# Side-chain substitutions in a minibinder against nitrogen regulation protein NR(II)

The binder covered a patch of nitrogen regulation protein NR(II), a bacterial sensor kinase, where largely hydrophobic strands were bordered by a short helix and a loop bearing an acidic side chain. All structures and binding effects described here were predicted, and none was measured in an experiment.

Target sequence: MATGTQPDAGQILNSLINSILLIDDNLAIHYANPAAQQLLAQSSRKLFGTPLPELLSYFSLNIELMQESLEAGQGFTDNEVTLVIDGRSHILSVTAQRMPDGMILLGDGSDG

Starting minibinder, 84 residues: SIQRMKPDYPGPFPEELRKFMKKHNIKVLDDGYFEVEGVSSKSAQALAFLFQIIAEILSKEELSEVDEKQLAWLFKKAEKILKQ

A model of the two together, with the target as the first chain:
């Protein structure tokens, strides 16, 4: 029971720059929120249907470990994922979890 | 069993989402909650998350072709959860 320990919507609004991706088992993107579009520097049109690894010249996310953890029914977190976009490095905390319909939810906890 | 959830969405649900909910016997309550029967708590939480995203897309002034494709995919995933 988590009464009084969960933040309400008003406490979370100032951190709404979290990037969210919904991907399938081939890592193809089916939804990216505005923050993810901004981080990846791509519009929804370019992102939809594109495998995540094809978008990045470099990222340090351990895809194999993520997929193994999700297949084992576990969540996955990597607090030091590096992305390089337009020559700029971004260090992110990435979480992944499998949703009941089988899709994978990726989120980041970037500093806001 | 009946699950009662509130998507993190501040306004009234857009009409297309309300039509989907009605089609699948999901009751929309006055305080922004919905009630759904026949799903686990985890599935109801996933539905609330999907409904939040659907509502946010539908609230845009204009929907692009990609928005429509994303909505179709999201509604399909919500249906899959409801049929589990």
């Amino acid at each position: 029971m988590a009464t009084g320990t969960q933040p309400d919507a008003g406490q979370i609004l100032n951190s709404l720059i979290n990037s969210i991706l919904l991907i399938d088992d081939n890592l193809a993107i089916h939804y990216a929120n505005p923050a993810a579009q901004q981080l990846l520097a791509q519009s929804s049109r370019k992102l939809f249907g594109t495998p995540l690894p094809e978008l990045l010249s470099y990222f340090s996310l351990n895809i194999e470990l993520m997929q193994e953890s999700l297949e084992a029914g576990q969540g996955f977190t990597d607090n030091e994922v590096t992305l390089v976009i337009d020559g700029r490095s971004h260090i992110l905390s990435v979480t992944a979890q499998r949703m009941p319909d089988g899709m994978i939810l990726l989120g980041d906890g970037s500093d806001g | 069993s009946i699950q009662r959830m509130k998507p993190d969405y501040p306004g009234p649900f857009p009409e297309e989402l309300r039509k989907f909910m009605k089609k699948h016997n999901i009751k929309v309550l006055d305080d922004g909650y919905f009630e759904v029967e026949g799903v686990s708590s985890k599935s109801a939480q996933a539905l609330a998350f999907l409904f939040q995203i659907i509502a946010e897309i539908l609230s845009k002034e204009e929907l692009s072709e990609v928005d429509e494709k994303q909505l179709a995919w999201l509604f399909k995933k919500a249906e899959k959860i409801l049929k589990q």

The binder met this surface with its second and third helices. Each trial altered the best design so far, called the parent. Substitutions always refer to the binder.

## 1. Positions 49, 50 and 77

The first trial changed F to R at position 49, L to I at 50 and K to R at 77. F49 had rested on the target's L105, L50 had grazed its L22, and K77 had lain against its D101 and M103, forming a salt bridge with D101. The result was a large predicted loss, with no reliable pose. A charge among hydrophobic side chains may have been costly, but no substitution was tested alone.

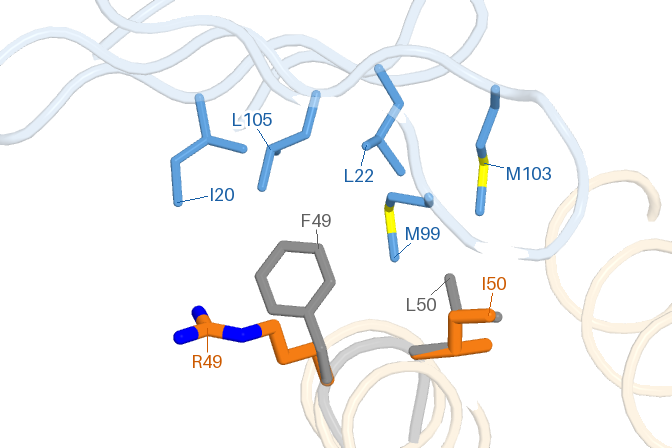
Positions 49 (F to R) and 50 (L to I), laid onto the parent's pose near target I20, L22 and L105, with old side chains gray, new ones orange and target residues blue. These views use one predicted model apiece and draw its polar contacts as dashes; the description keeps to bonds found in a majority of the models.

## 2. Position 8

D became N at position 8, a loop site without lasting target contact. The variant ranked worse and could not be placed with confidence. The contacts offered no explanation.

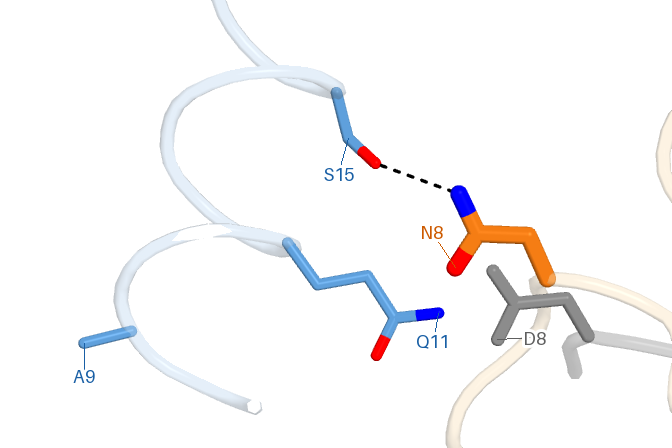
D to N at position 8, with target A9, Q11 and S15.

## 3. Position 73

W became Y at position 73, where the indole had packed on the target's L22, H30 and M103 and hydrogen-bonded to H30. Computed binding went down sharply, leaving no dependable pose. The smaller ring probably could not supply the same packing and hydrogen-bond geometry.

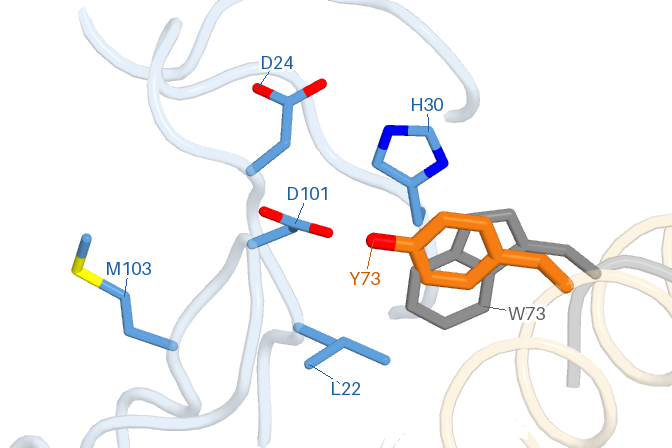
W to Y at position 73, with target L22, H30 and M103.

## 4. Positions 49, 69 and 70

This trial combined F to D at position 49, K to Y at 69 and Q to W at 70. On the target, F49 had touched L105, K69 had touched F48, and Q70 had packed on Y31 and F48 while hydrogen-bonding to the H30 backbone. The combination was predicted to destabilize the complex severely, and its pose was uncertain. A buried carboxylate or crowding by the new rings could have been responsible.

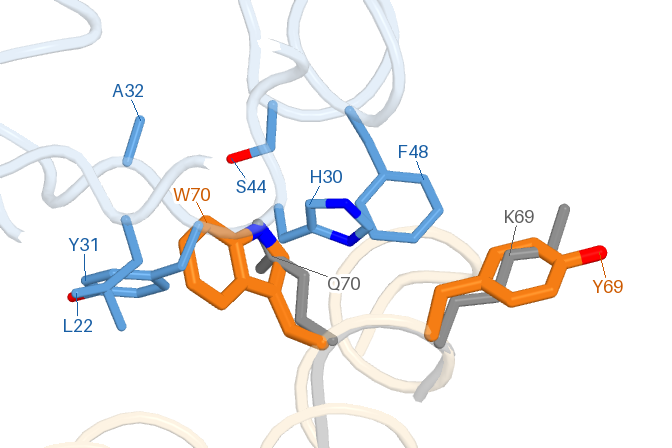
Positions 70 (Q to W) and 69 (K to Y), laid onto the parent's pose near target H30, Y31 and F48.

## 5. Positions 42, 46 and 53

The substitutions were K to E at position 42, A to K at 46 and I to L at 53. K42 had brushed the target's P100, A46 had packed on it, and I53 had met the target's Y31. A large predicted gain made this variant the parent.

E42 held no steady contact, but K46 hydrogen-bonded to the target's R98 backbone and lay along M99, while L53 reached both L22 and Y31. The binder's L50 also gained target M99, and K77 bonded to the P100 backbone. Longer reach at 46 and a better-fitting shape at 53 may both have helped, although this trial could not separate them.

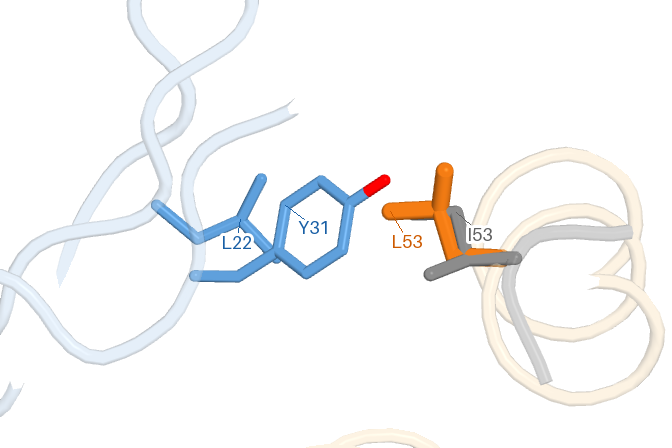
I to L at position 53, with target L22 and Y31.

## 6. Positions 49, 70 and 80

Here F became M at position 49, Q became V at 70 and K became S at 80. In the new parent, F49 had covered the target's I20, L22 and I104, Q70 its Y31 and F48, and K80 its P100, with a salt bridge to D101. The variant ranked far worse and lacked a trustworthy pose. Shorter side chains at 70 and 80 plausibly fell short of their partners.

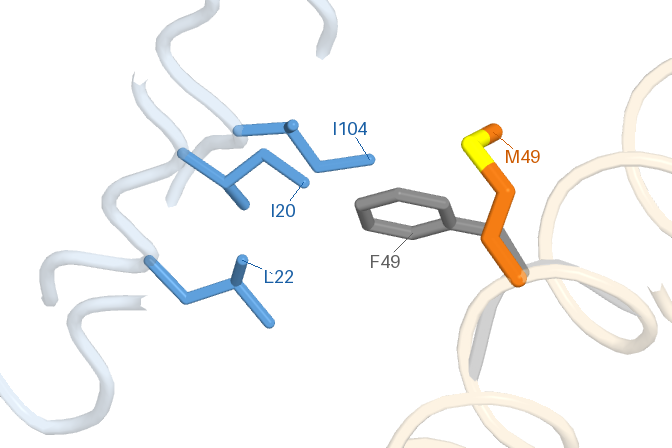
F to M at position 49, laid onto the parent's pose near target I20, L22 and I104.

## 7. Position 46

K reverted to A at position 46, where lysine had engaged the target's R98 backbone and M99. This was predicted to weaken binding greatly. Alanine kept no steady contact, suggesting that lysine's length and hydrogen-bonding tip mattered to the parent.

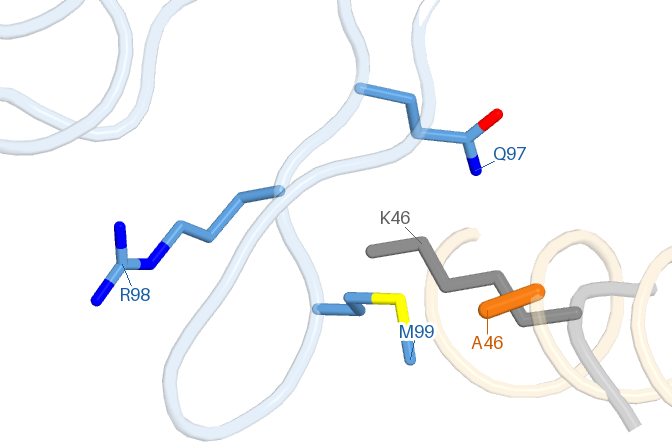
K to A at position 46, with target Q97, R98 and M99.

## 8. Positions 53, 66 and 73

L was changed to I at position 53, V to E at 66 and W to F at 73. On the target, L53 had contacted L22 and Y31, V66 had contacted S44, R45 and F48, and W73 had packed on L22 and hydrogen-bonded to H30. Computed binding fell steeply, and no pose was convincing. Phenylalanine cannot donate that hydrogen bond, a possible cause consistent with trial 3.

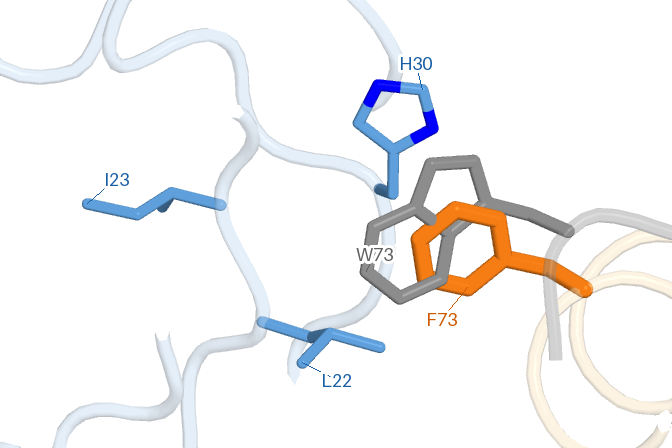
W to F at position 73, with target L22, I23 and H30.

## 9. Positions 49, 50 and 80

This variant carried F to L at position 49, L to I at 50 and K to Y at 80. F49 had covered the target's I20, L22 and I104, L50 its M99, and K80 its P100 and D101. The predicted loss was large and the placement unreliable. Removing the salt bridge to D101, as in trial 6, may have contributed.

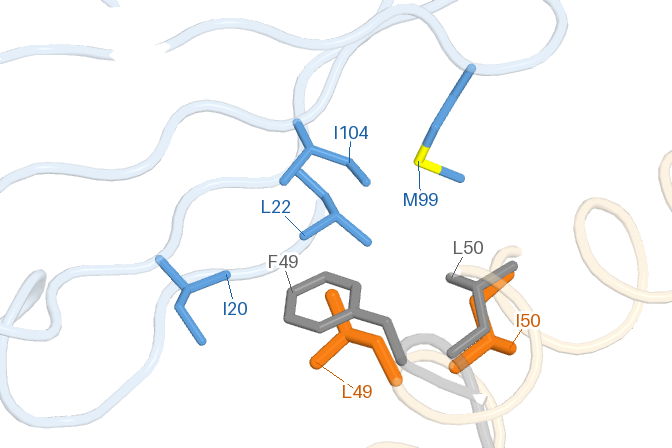
Positions 49 (F to L) and 50 (L to I), with target I20, L22, M99 and I104.

## 10. Position 77

K became Q at position 77, where lysine had packed on the target's M99 and bonded to its P100 backbone. The substitution was predicted to strengthen binding greatly and was carried forward.

Q77 packed on the target's P100 and D101 and hydrogen-bonded to both the backbone and side chain of D101. An amide can donate and accept hydrogen bonds, which probably suited this loop. Elsewhere, binder F49 gained target L106, Q70 bonded to the A32 backbone, and L53 exchanged L22 for I20.

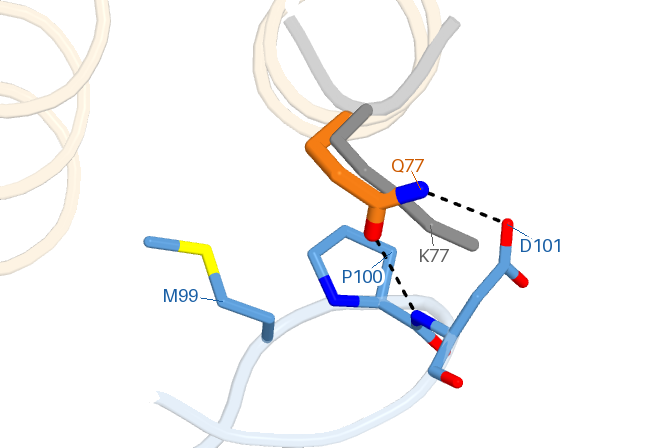
K to Q at position 77, with target M99, P100 and D101.

## 11. Position 49

F became A at position 49, removing a ring that had covered the target's I20, I104 and L106. Computed binding was essentially unchanged, and the parent was retained. A49 instead touched the target's I12 and L13, while binder W73 gained target I23 and D24, and L74 gained L22. Repacking apparently compensated, so the earlier losses could not be blamed simply on removing this ring.

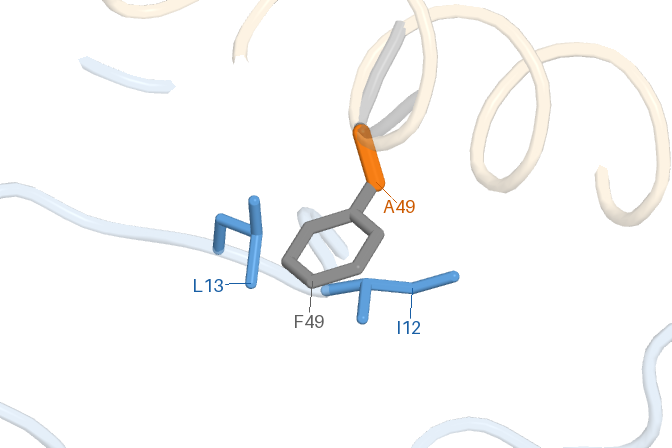
F to A at position 49, with the parent laid onto the new pose near target I12 and L13.

## 12. Positions 49, 57 and 70

The trial joined F to V at position 49, I to L at 57 and Q to Y at 70. F49 had covered the target's I20, I104 and L106, I57 its Y31, and Q70 its Y31 and F48, with a bond to the A32 backbone. The variant ranked far worse. The pose shifted, none of the new residues held steady contact, and binder L53 and V66 lost their grip on target Y31, R45 and F48. Tyrosine may have fitted poorly where glutamine had reached the backbone.

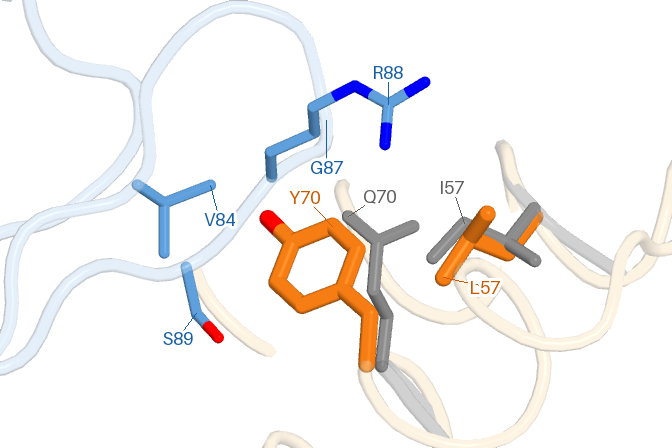
Positions 70 (Q to Y) and 57 (I to L), with the parent laid onto the new pose near target V84, R88 and S89.

## 13. Positions 46, 53 and 66

K became A at position 46, L became I at 53 and V became E at 66. Their target partners had been R98 and M99, I20 and Y31, and R45 and F48, respectively. Computed binding went down. A46 kept M99 without the R98 hydrogen bond, I53 traded I20 for L22, and E66 traded F48 for S44, forming no salt bridge with R45. The missing bond at 46 was a likely contributor, given trial 7.

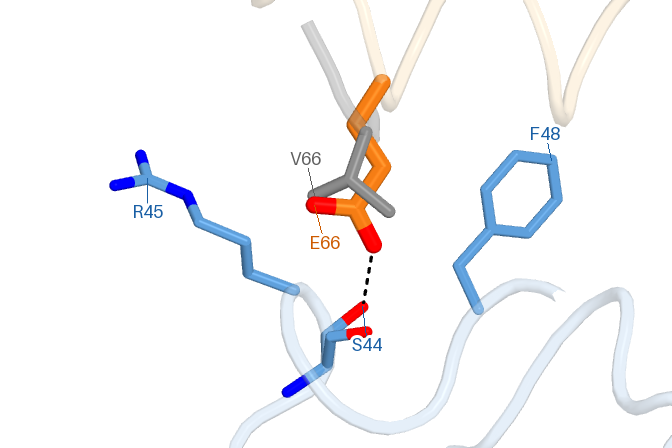
V to E at position 66, with target S44, R45 and F48.

## 14. Positions 50, 56 and 66

The changes were L to H at position 50, E to K at 56 and V to I at 66. L50 had touched the target's M99, E56 had skimmed its Y31, and V66 had met its R45 and F48. A large predicted loss followed. H50 and I66 kept their partners, I66 added S44, and K56 made no lasting contact. The cost may have arisen indirectly, since binder W73 lost target L22 and its bond to H30, and Q77 lost P100.

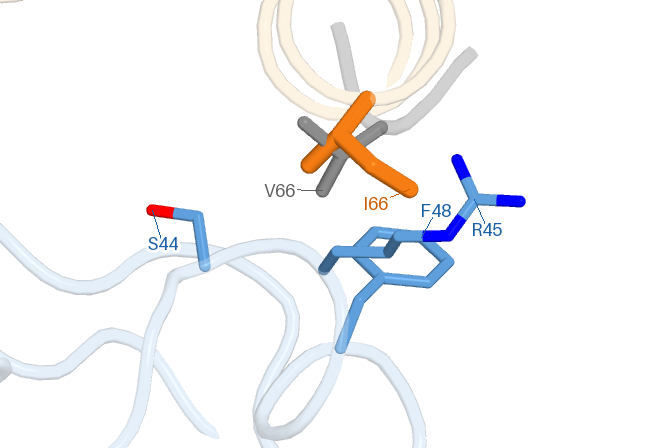
V to I at position 66, with target S44, R45 and F48.

## 15. Position 66

V became T at position 66, which had packed on the target's R45 and F48. The variant ranked about level with the parent, which was kept. T66 touched S44 and R45, suggesting that this edge tolerated a polar side chain of similar size.

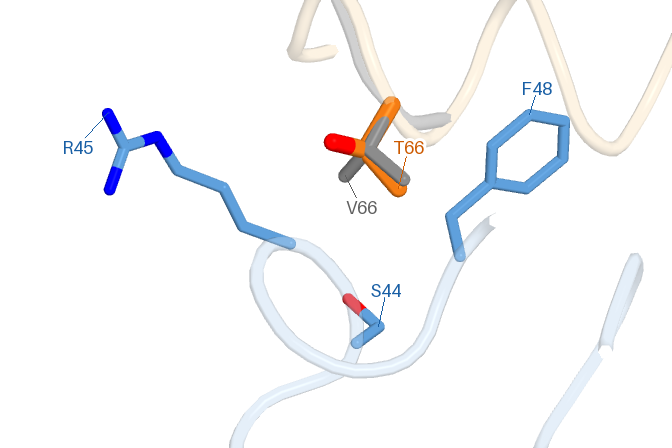
V to T at position 66, with target S44, R45 and F48.

## 16. Positions 46, 49 and 80

K became R at positions 46 and 80, and F became Y at 49. On the target, K46 had engaged R98 and M99, F49 had covered I20, I104 and L106, and K80 had met P100 and D101. The set was predicted to weaken binding. Both arginines preserved the lysines' interactions, but Y49 lost I20 and binder Q70 lost its bond to target A32. The added hydroxyl may have disturbed the packing, though its effect was not isolated.

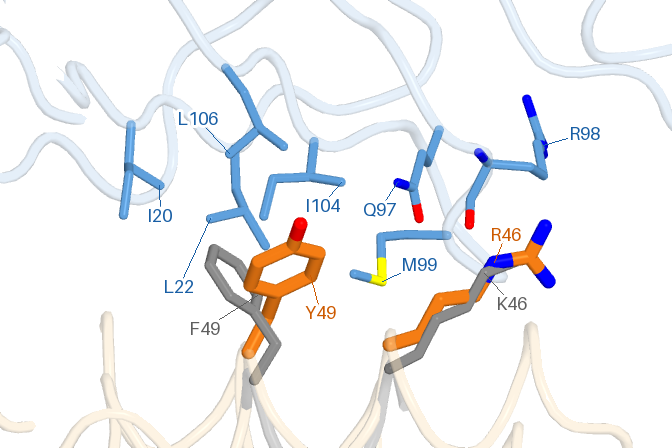
Positions 49 (F to Y) and 46 (K to R), with target I20, R98, M99, I104 and L106.

## What the predictions favored

The best design came from trial 10 and ranked far better than the start, with a confidently modelled interface. It carried K to E at position 42, A to K at 46, I to L at 53 and K to Q at 77.

Final sequence: SIQRMKPDYPGPFPEELRKFMKKHNIKVLDDGYFEVEGVSSESAQKLAFLFQLIAEILSKEELSEVDEKQLAWLFKQAEKILKQ

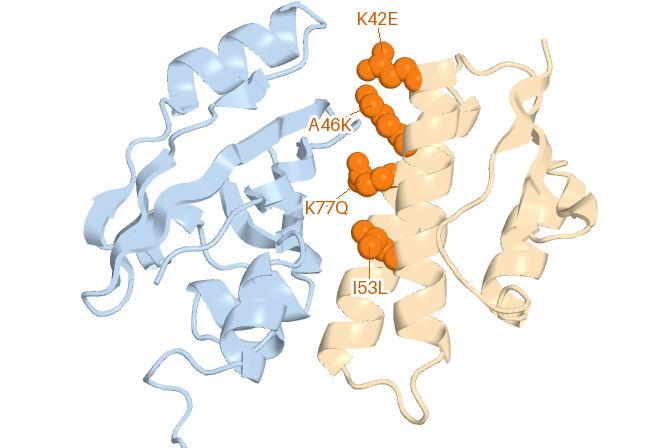
The final complex, with the target pale blue, the binder pale orange and side chains that differ from the start shown as orange spheres.

Single substitutions gave the clearest guidance. The predictions favored lysine over alanine at binder position 46, reaching the target's R98 backbone; tryptophan over tyrosine at 73, against L22 and H30; and glutamine over lysine at 77, bonding to D101.

Less directly, they favored aliphatic side chains at 50, 53 and 57 over the target's M99, I20 and Y31, glutamine at 70 beside its A32 backbone, and a positive charge at 80 near D101. Position 49 tolerated alanine and position 66 threonine. The changes to avoid were shortening K46, shrinking W73, replacing D8 with asparagine and, on the weaker evidence of combined substitutions, placing charge at 49 or an aromatic ring at 70.